# Antibody variants against small ribosomal subunit protein eS17

The target is small ribosomal subunit protein eS17 from a Candidatus Bathyarchaeota archaeon.

Target sequence: MGKIYDSRIKGIARMLLLKYGDRFKDDYYANKEALKKIAKFRSKKLLNRVAGYITSVKSSAGKNQQEEVVEVGEG

Starting antibody Fv, with each chain numbered sequentially: VH: QVQLEQSGAEVKKPGSSVKVSCKASGPTFTSRYLSWVRQAPGQGLEWMGRINPNSGNTNYAQKFQGRVTFTADKSTATSYMELRSLKSEDTAVYYCARGFSSGLGMDLKVWGLGTTVTVSS VL: DIVMTQSPLSLPVIPGEPASISCRSSQSFNGKYADLNLDWYLQKPGQSPQLLIYLVLLQISGVPDRFSGSGSGTDFTLTISRVEAEDVGVYYCLQRGVGGSATFGGGTKLEIK

Predicted structure:
């Protein structure tokens, strides 16, 4: 149960990046606030990890300019 | 705040067609998938399909393939669902629904109030 | 198409008691993380459906904390920790598939005993 949450952080984060696109930026605290407006996360750990992953993707946007839908389905 | 305004109730004869409209009001209508969902009296929700209003691309549930056409007019922020060859089983409330946000929102967060379509002889 | 089966069909509950609603798919979802593409909706009497839970786990803003979602693979659960009278209505899961398709479950009517 706990490992399912941890292993799914990338999936949740990538789905939110796909759906809410430009709401996120290379700023961890700004991304946390954006996530709170989209949904309520059951734990602070989940919110923080999703925010961290989104921030890391935005930080590396110049290295990888393609976003793939296929990894999380149409979703 | 985005709101979805649907056209009024319709009474139709078997064999005819119906075209239901769904107009976004509030902030400028932008690219988002718009889904159509129906509910027959006393029955559950049934997903009919979706349209991307910017590209015109559609996905229809297999049950409706060949009988339904979705269209959209970006200039008026209005989408349409046309269901042809109506049968009594098509009597239902027809909802439009869409996600809220930029990007390819695929959740059904914003719903219209529904349009009642009655098919009777 | 995937068939989503909900149980129970009807769920009478005493206010203040917990409730649990199950949603199962007829087959595995294709795609990496595809089993995150399950949402929960509530349709209160006389109203349009409202989104409660997104991506299996995420509460939509404004949804009471007593609602939570869980599950993976083909089995998913909506839990209400303490049912209130305003929670009456029909609950639907929605599976969103690869290629933009979607399927609702058959619904679970929650009612007060």

All structures and effects here are computed from structure predictions, and none is measured.

## Variant 1

Light V to G at position 98 is predicted to be neutral. Valine only grazes target G73 and E74, so there seems little to lose. Glycine still brushes E74, though heavy R50 stops packing against it. The starting antibody remains the working design.

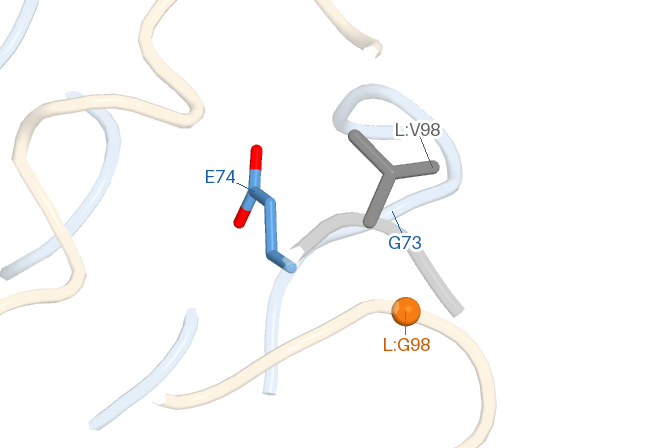
Light V to G at position 98 near target G73 and E74, with the old side chain gray, the new one orange and the target blue. Each close-up shows one of several predicted models, with close polar atoms joined by dashes; the text counts only contacts that most of the models share.

## Variant 2

Heavy F to L at position 100 leaves the ranking about level and is not kept. A glancing contact with target Y20 gives way to an equally faint one with R23.

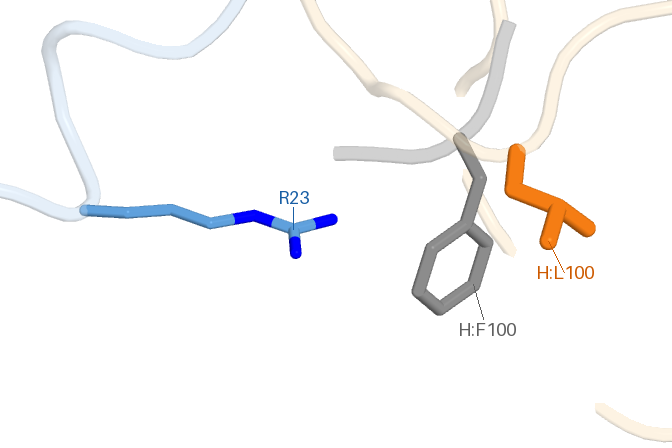
Heavy F to L at position 100, beside target R23.

## Variant 3

Heavy F to L at position 100, heavy L to G at 104 and light N to L at 37 are together predicted to be neutral. Light L37 packs against target M15 and V72, which asparagine only skimmed. However, heavy G104 gives up target L18, and heavy R50 loses its salt bridge to target E74. Gains and losses may cancel, and the working design stands.

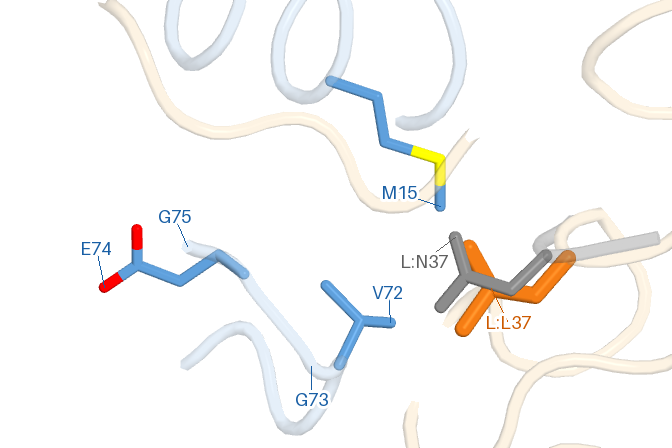
Light N to L at position 37, with target M15 and V72 to G75.

## Variant 4

With heavy S to A at position 102, light D to E at 35 and light V to L at 98, the design ranks lower and is dropped. The original residues touch the target lightly at most, and the variant cannot be docked with confidence, so contacts offer no explanation.

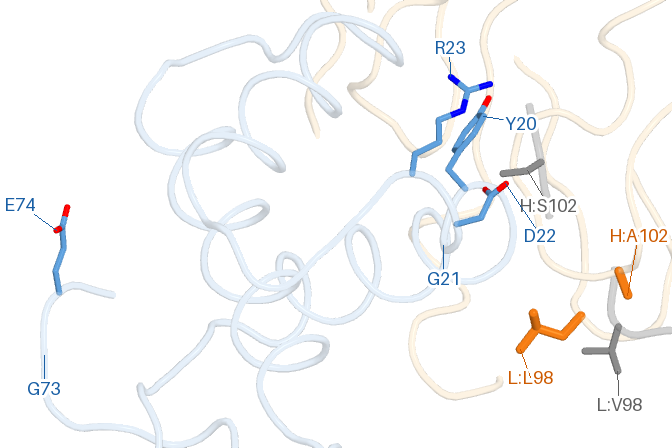
Light V to L at position 98 and heavy S to A at 102, with target Y20 to R23, G73 and E74.

## Variant 5

Heavy L to W at position 104, heavy M to T at 106 and light D to Q at 35 weaken the modelled interaction and are discarded. The two heavy residues previously packed against target L18 and E74, respectively. With no reliable pose for the variant, the cause stays open.

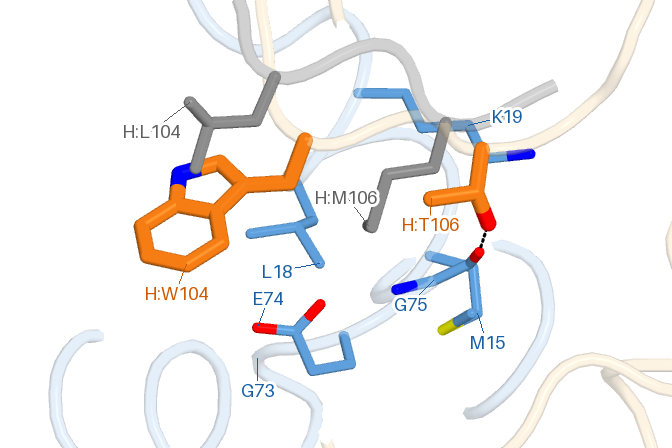
Heavy L to W at position 104 and M to T at 106, near target L18, K19 and E74.

## Variant 6

Light L to I at position 57 leaves predicted affinity about the same. Isoleucine packs against target I12, which leucine only brushes, but this closer hydrophobic contact brings no clear gain and is not adopted.

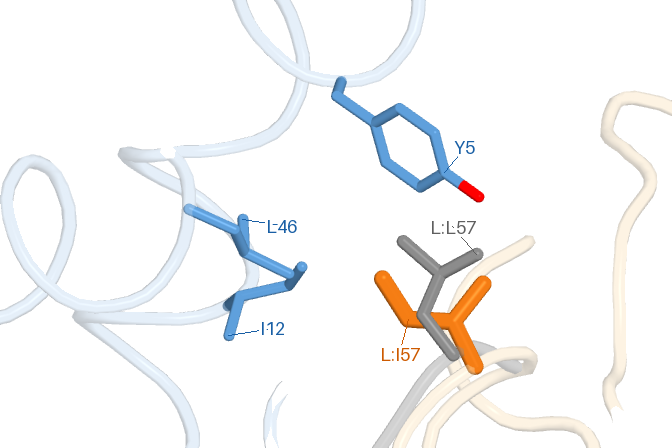
Light L to I at position 57, with target Y5, I12 and L46.

## Variant 7

Light I to V at position 60 is predicted to be neutral and is set aside. Neither side chain holds a lasting contact with the target.

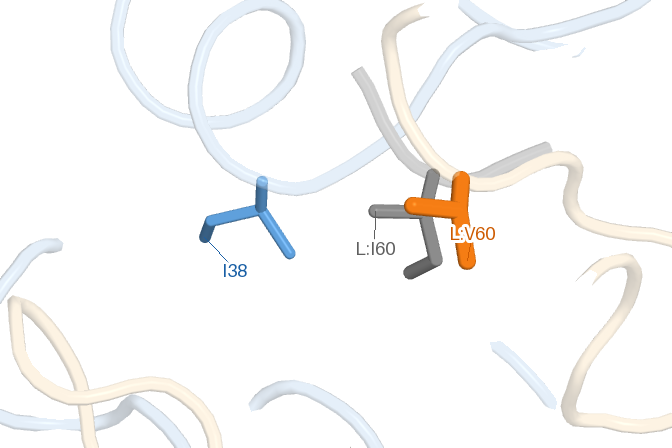
Light I to V at position 60, near target I38.

## Variant 8

The ranking holds steady with light S to K at position 61. Serine's hydrogen bond to the backbone of target K37 gives way to faint contact with K36 and K37, suggesting that the bond is dispensable. The working design is unchanged.

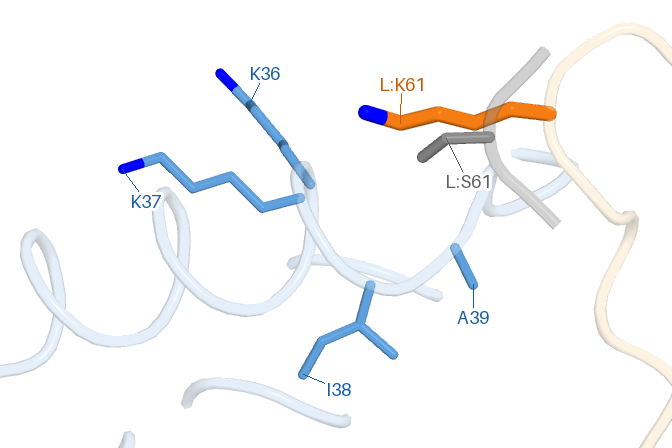
Light S to K at position 61, beside target K36 to A39.

## Variant 9

Heavy S to G at position 102, L to D at 104 and M to L at 106 are jointly predicted to be neutral and are not kept. Packing against target L18 and E74 disappears, as does the salt bridge from heavy R50 to E74. These contacts apparently contribute little.

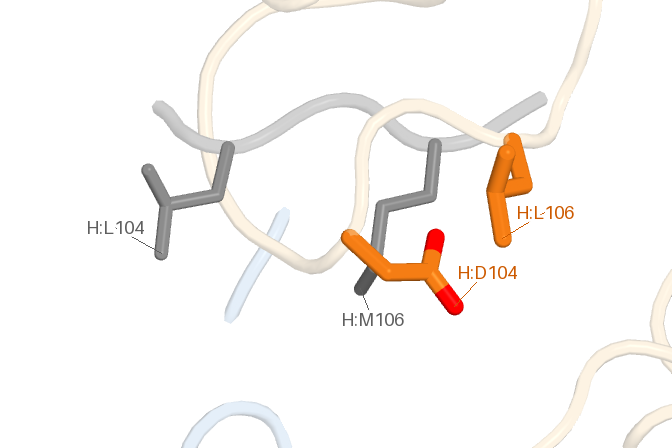
Heavy M to L at position 106 and L to D at 104, with the old binder overlaid on the new pose.

## Variant 10

With heavy P to T at position 53, light Q to L at 59 and light R to E at 96, predicted affinity rises sharply. This becomes the working design.

Heavy 53 has no stable target contact before or after, and light 59 keeps its packing and backbone hydrogen bond with target K40. Light R96 contacted target G75 but sat close to the like charge of K19. Glutamate removes that repulsion, although it forms no lasting contact yet. Elsewhere, heavy S102 gains hydrogen bonds to target K19 and D22, light L36 packs against target M15, and heavy R50 releases target E74. Charge relief is a plausible cause, but no mutation is tested alone.

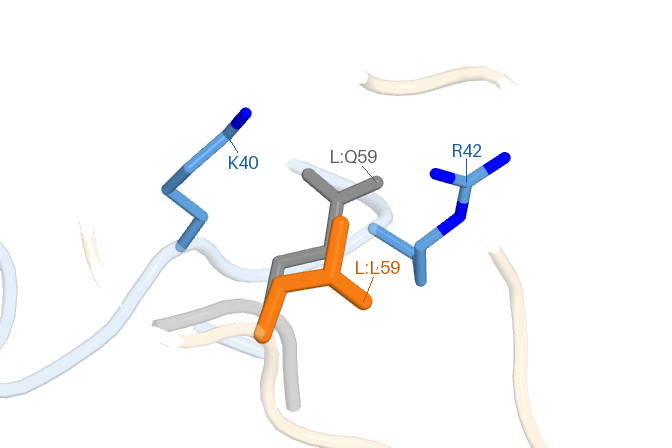
Light Q to L at position 59, with target K40 and R42.

## Variant 11

Heavy S to R at position 102, light L to Q at 59 and light I to D at 60 are predicted to be deleterious and are rejected. Arginine keeps the backbone pairing with target K19 but loses serine's hydrogen bond to D22, which may contribute. Contacts at both light positions are unchanged.

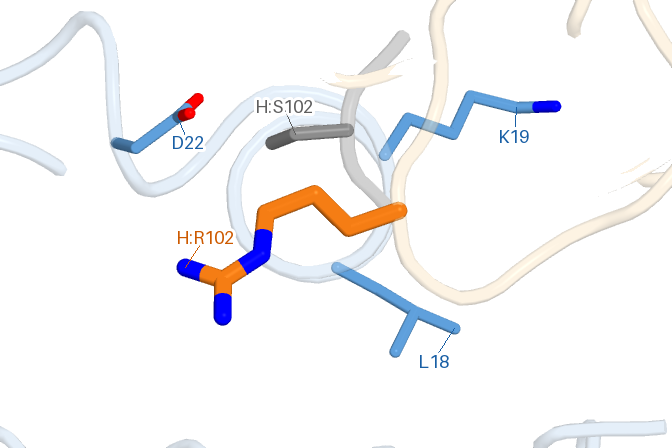
Heavy S to R at position 102 near target L18, K19 and D22, with the old binder overlaid on the new pose.

## Variant 12

Predicted affinity falls steeply with heavy G to Q at position 105, light L to Q at 36 and light V to D at 56, so the working design stays. No trustworthy pose emerges. Light L36 had packed against target R8, G11, I12 and M15, a largely nonpolar patch that may suit glutamine poorly. The other two positions had only grazed the target, though either could share the blame.

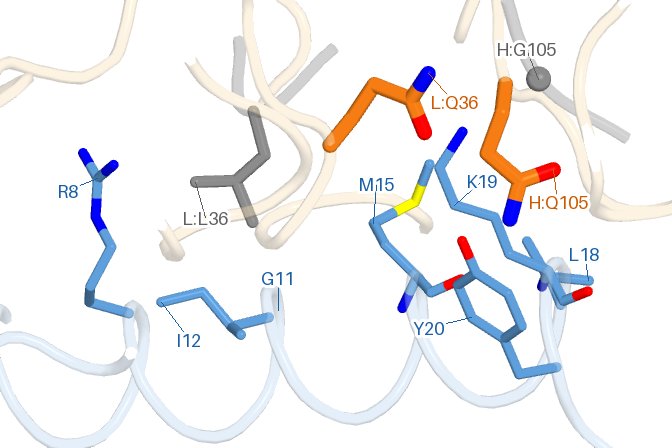
Light L to Q at position 36 and heavy G to Q at 105, overlaid on the earlier pose near target I12, M15 and K19.

## Variant 13

Heavy F to V at position 100, heavy L to D at 104 and light L to A at 57 rank lower and are not carried forward. The heavy positions had only faint contacts, whereas light L57 packs against target I12 in the working design and alanine does not. Light G71 also loses its backbone hydrogen bond to target R8. These losses may outweigh a new salt bridge from light K32 to target E71.

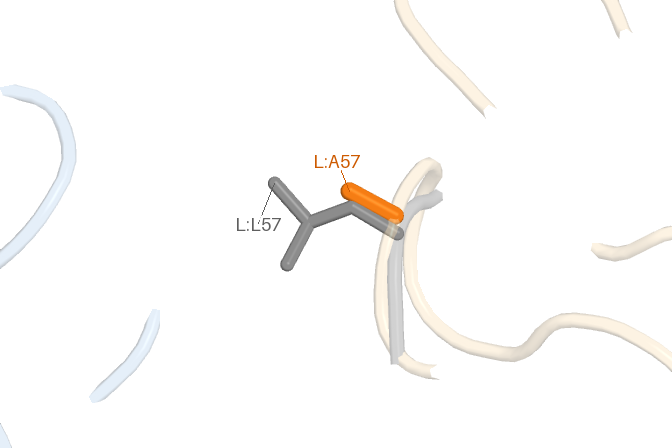
Light L to A at position 57, with the old binder overlaid on the new pose.

## Variant 14

The modelled interaction gets much weaker with heavy G to R at position 105, light D to N at 35 and light L to N at 57, and all are dropped. The pose is uncertain, so explanations are tentative. Arginine could crowd or repel target K19, and asparagine at light 57 is a poor hydrophobic partner for target I12. Light D35 had only brushed target R8.

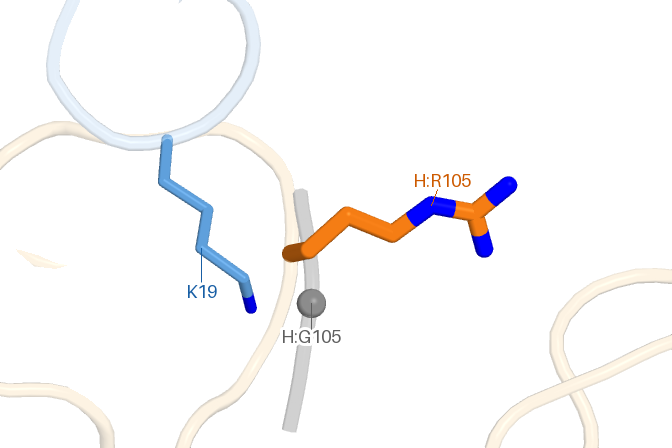
Heavy G to R at position 105, overlaid on the earlier pose beside target K19.

## Variant 15

Light Y to I at position 54 is predicted to be beneficial and joins the working design. This framework tyrosine packed against target K19, Y20 and A39 and hydrogen-bonded to the backbone of I38. Isoleucine only skims Y20, I38 and A39, so its own contacts do not explain the gain. A smaller side chain may let neighboring loops settle, and in this design light E96 forms a salt bridge with target K19.

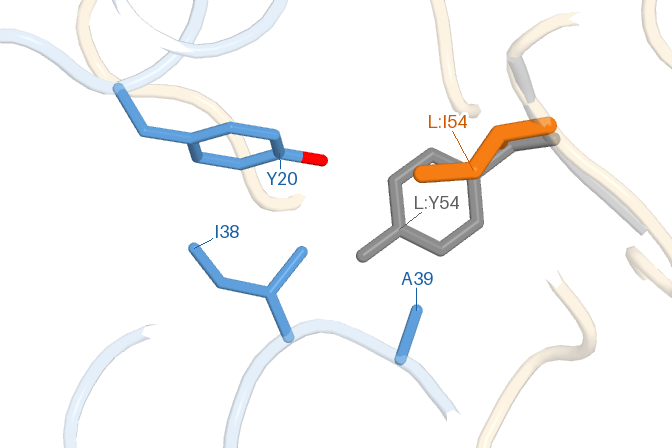
Light Y to I at position 54 near target Y20, I38 and A39, with the old binder overlaid on the new pose.

## Variant 16

Heavy N to G at position 57, heavy S to R at 101 and light L to I at 36 rank far lower and are rejected. Heavy S101 packed against target K19 and Y20, while arginine sits near the like charge of R23. The flanking heavy F100 and G103 lose backbone hydrogen bonds to target R23 and K19. Light I36 no longer packs against target R8, and heavy G57 loses a faint contact with target E74. Repulsion and a disturbed heavy loop are plausible causes, though neither is isolated.

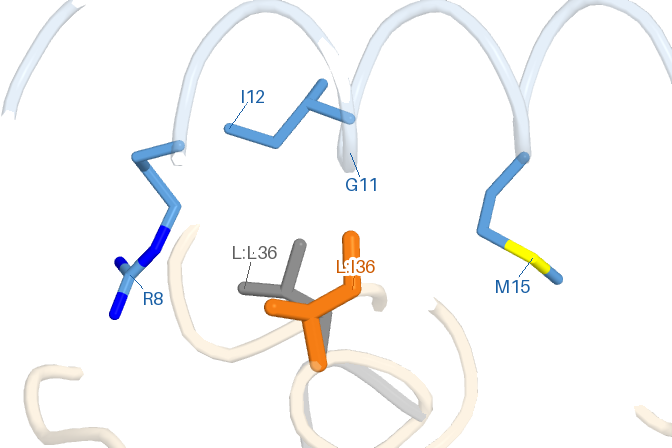
Light L to I at position 36, with target R8, G11, I12 and M15.

## What the predictions favor

Variant 15 is the best design, ranking far above the start with a confidently predicted interface. It carries heavy P to T at position 53, light Y to I at 54, light Q to L at 59 and light R to E at 96.

Final sequence: VH: QVQLEQSGAEVKKPGSSVKVSCKASGPTFTSRYLSWVRQAPGQGLEWMGRINTNSGNTNYAQKFQGRVTFTADKSTATSYMELRSLKSEDTAVYYCARGFSSGLGMDLKVWGLGTTVTVSS VL: DIVMTQSPLSLPVIPGEPASISCRSSQSFNGKYADLNLDWYLQKPGQSPQLLIILVLLLISGVPDRFSGSGSGTDFTLTISRVEAEDVGVYYCLQEGVGGSATFGGGTKLEIK

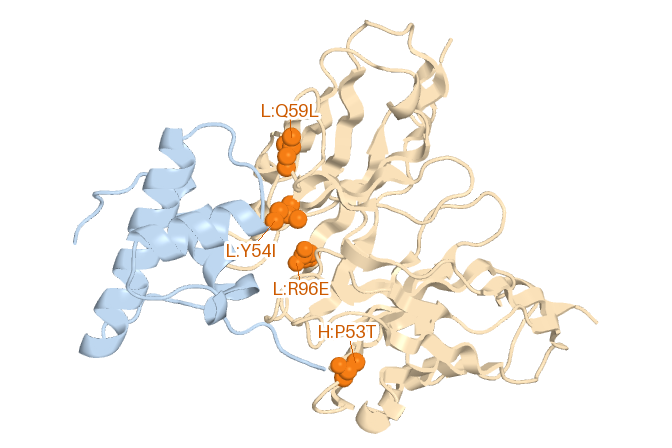
The final complex, with the target pale blue, the binder pale orange and mutated side chains as orange spheres.

The predictions favor hydrophobic side chains at light 33, 36, 55, 57 and 58, covering target G11, I12, M15, L16 and F41. Target K40 is held by backbone bonds from light 59 and 63 and a salt bridge from light D65. Contacts with target E74 look more expendable.

Around target K19 to R23, the preferred arrangement has small residues at heavy 101 to 103 and 105, an acid at light 96, and isoleucine over tyrosine at light 54. Only that last gain is isolated by a single mutation.

The predictions argue against arginine near target K19 and R23, and against polar residues facing I12 and M15. Replacing light D35 also warrants caution, since every variant that does so loses a reliable pose. All these warnings rest on combined mutations.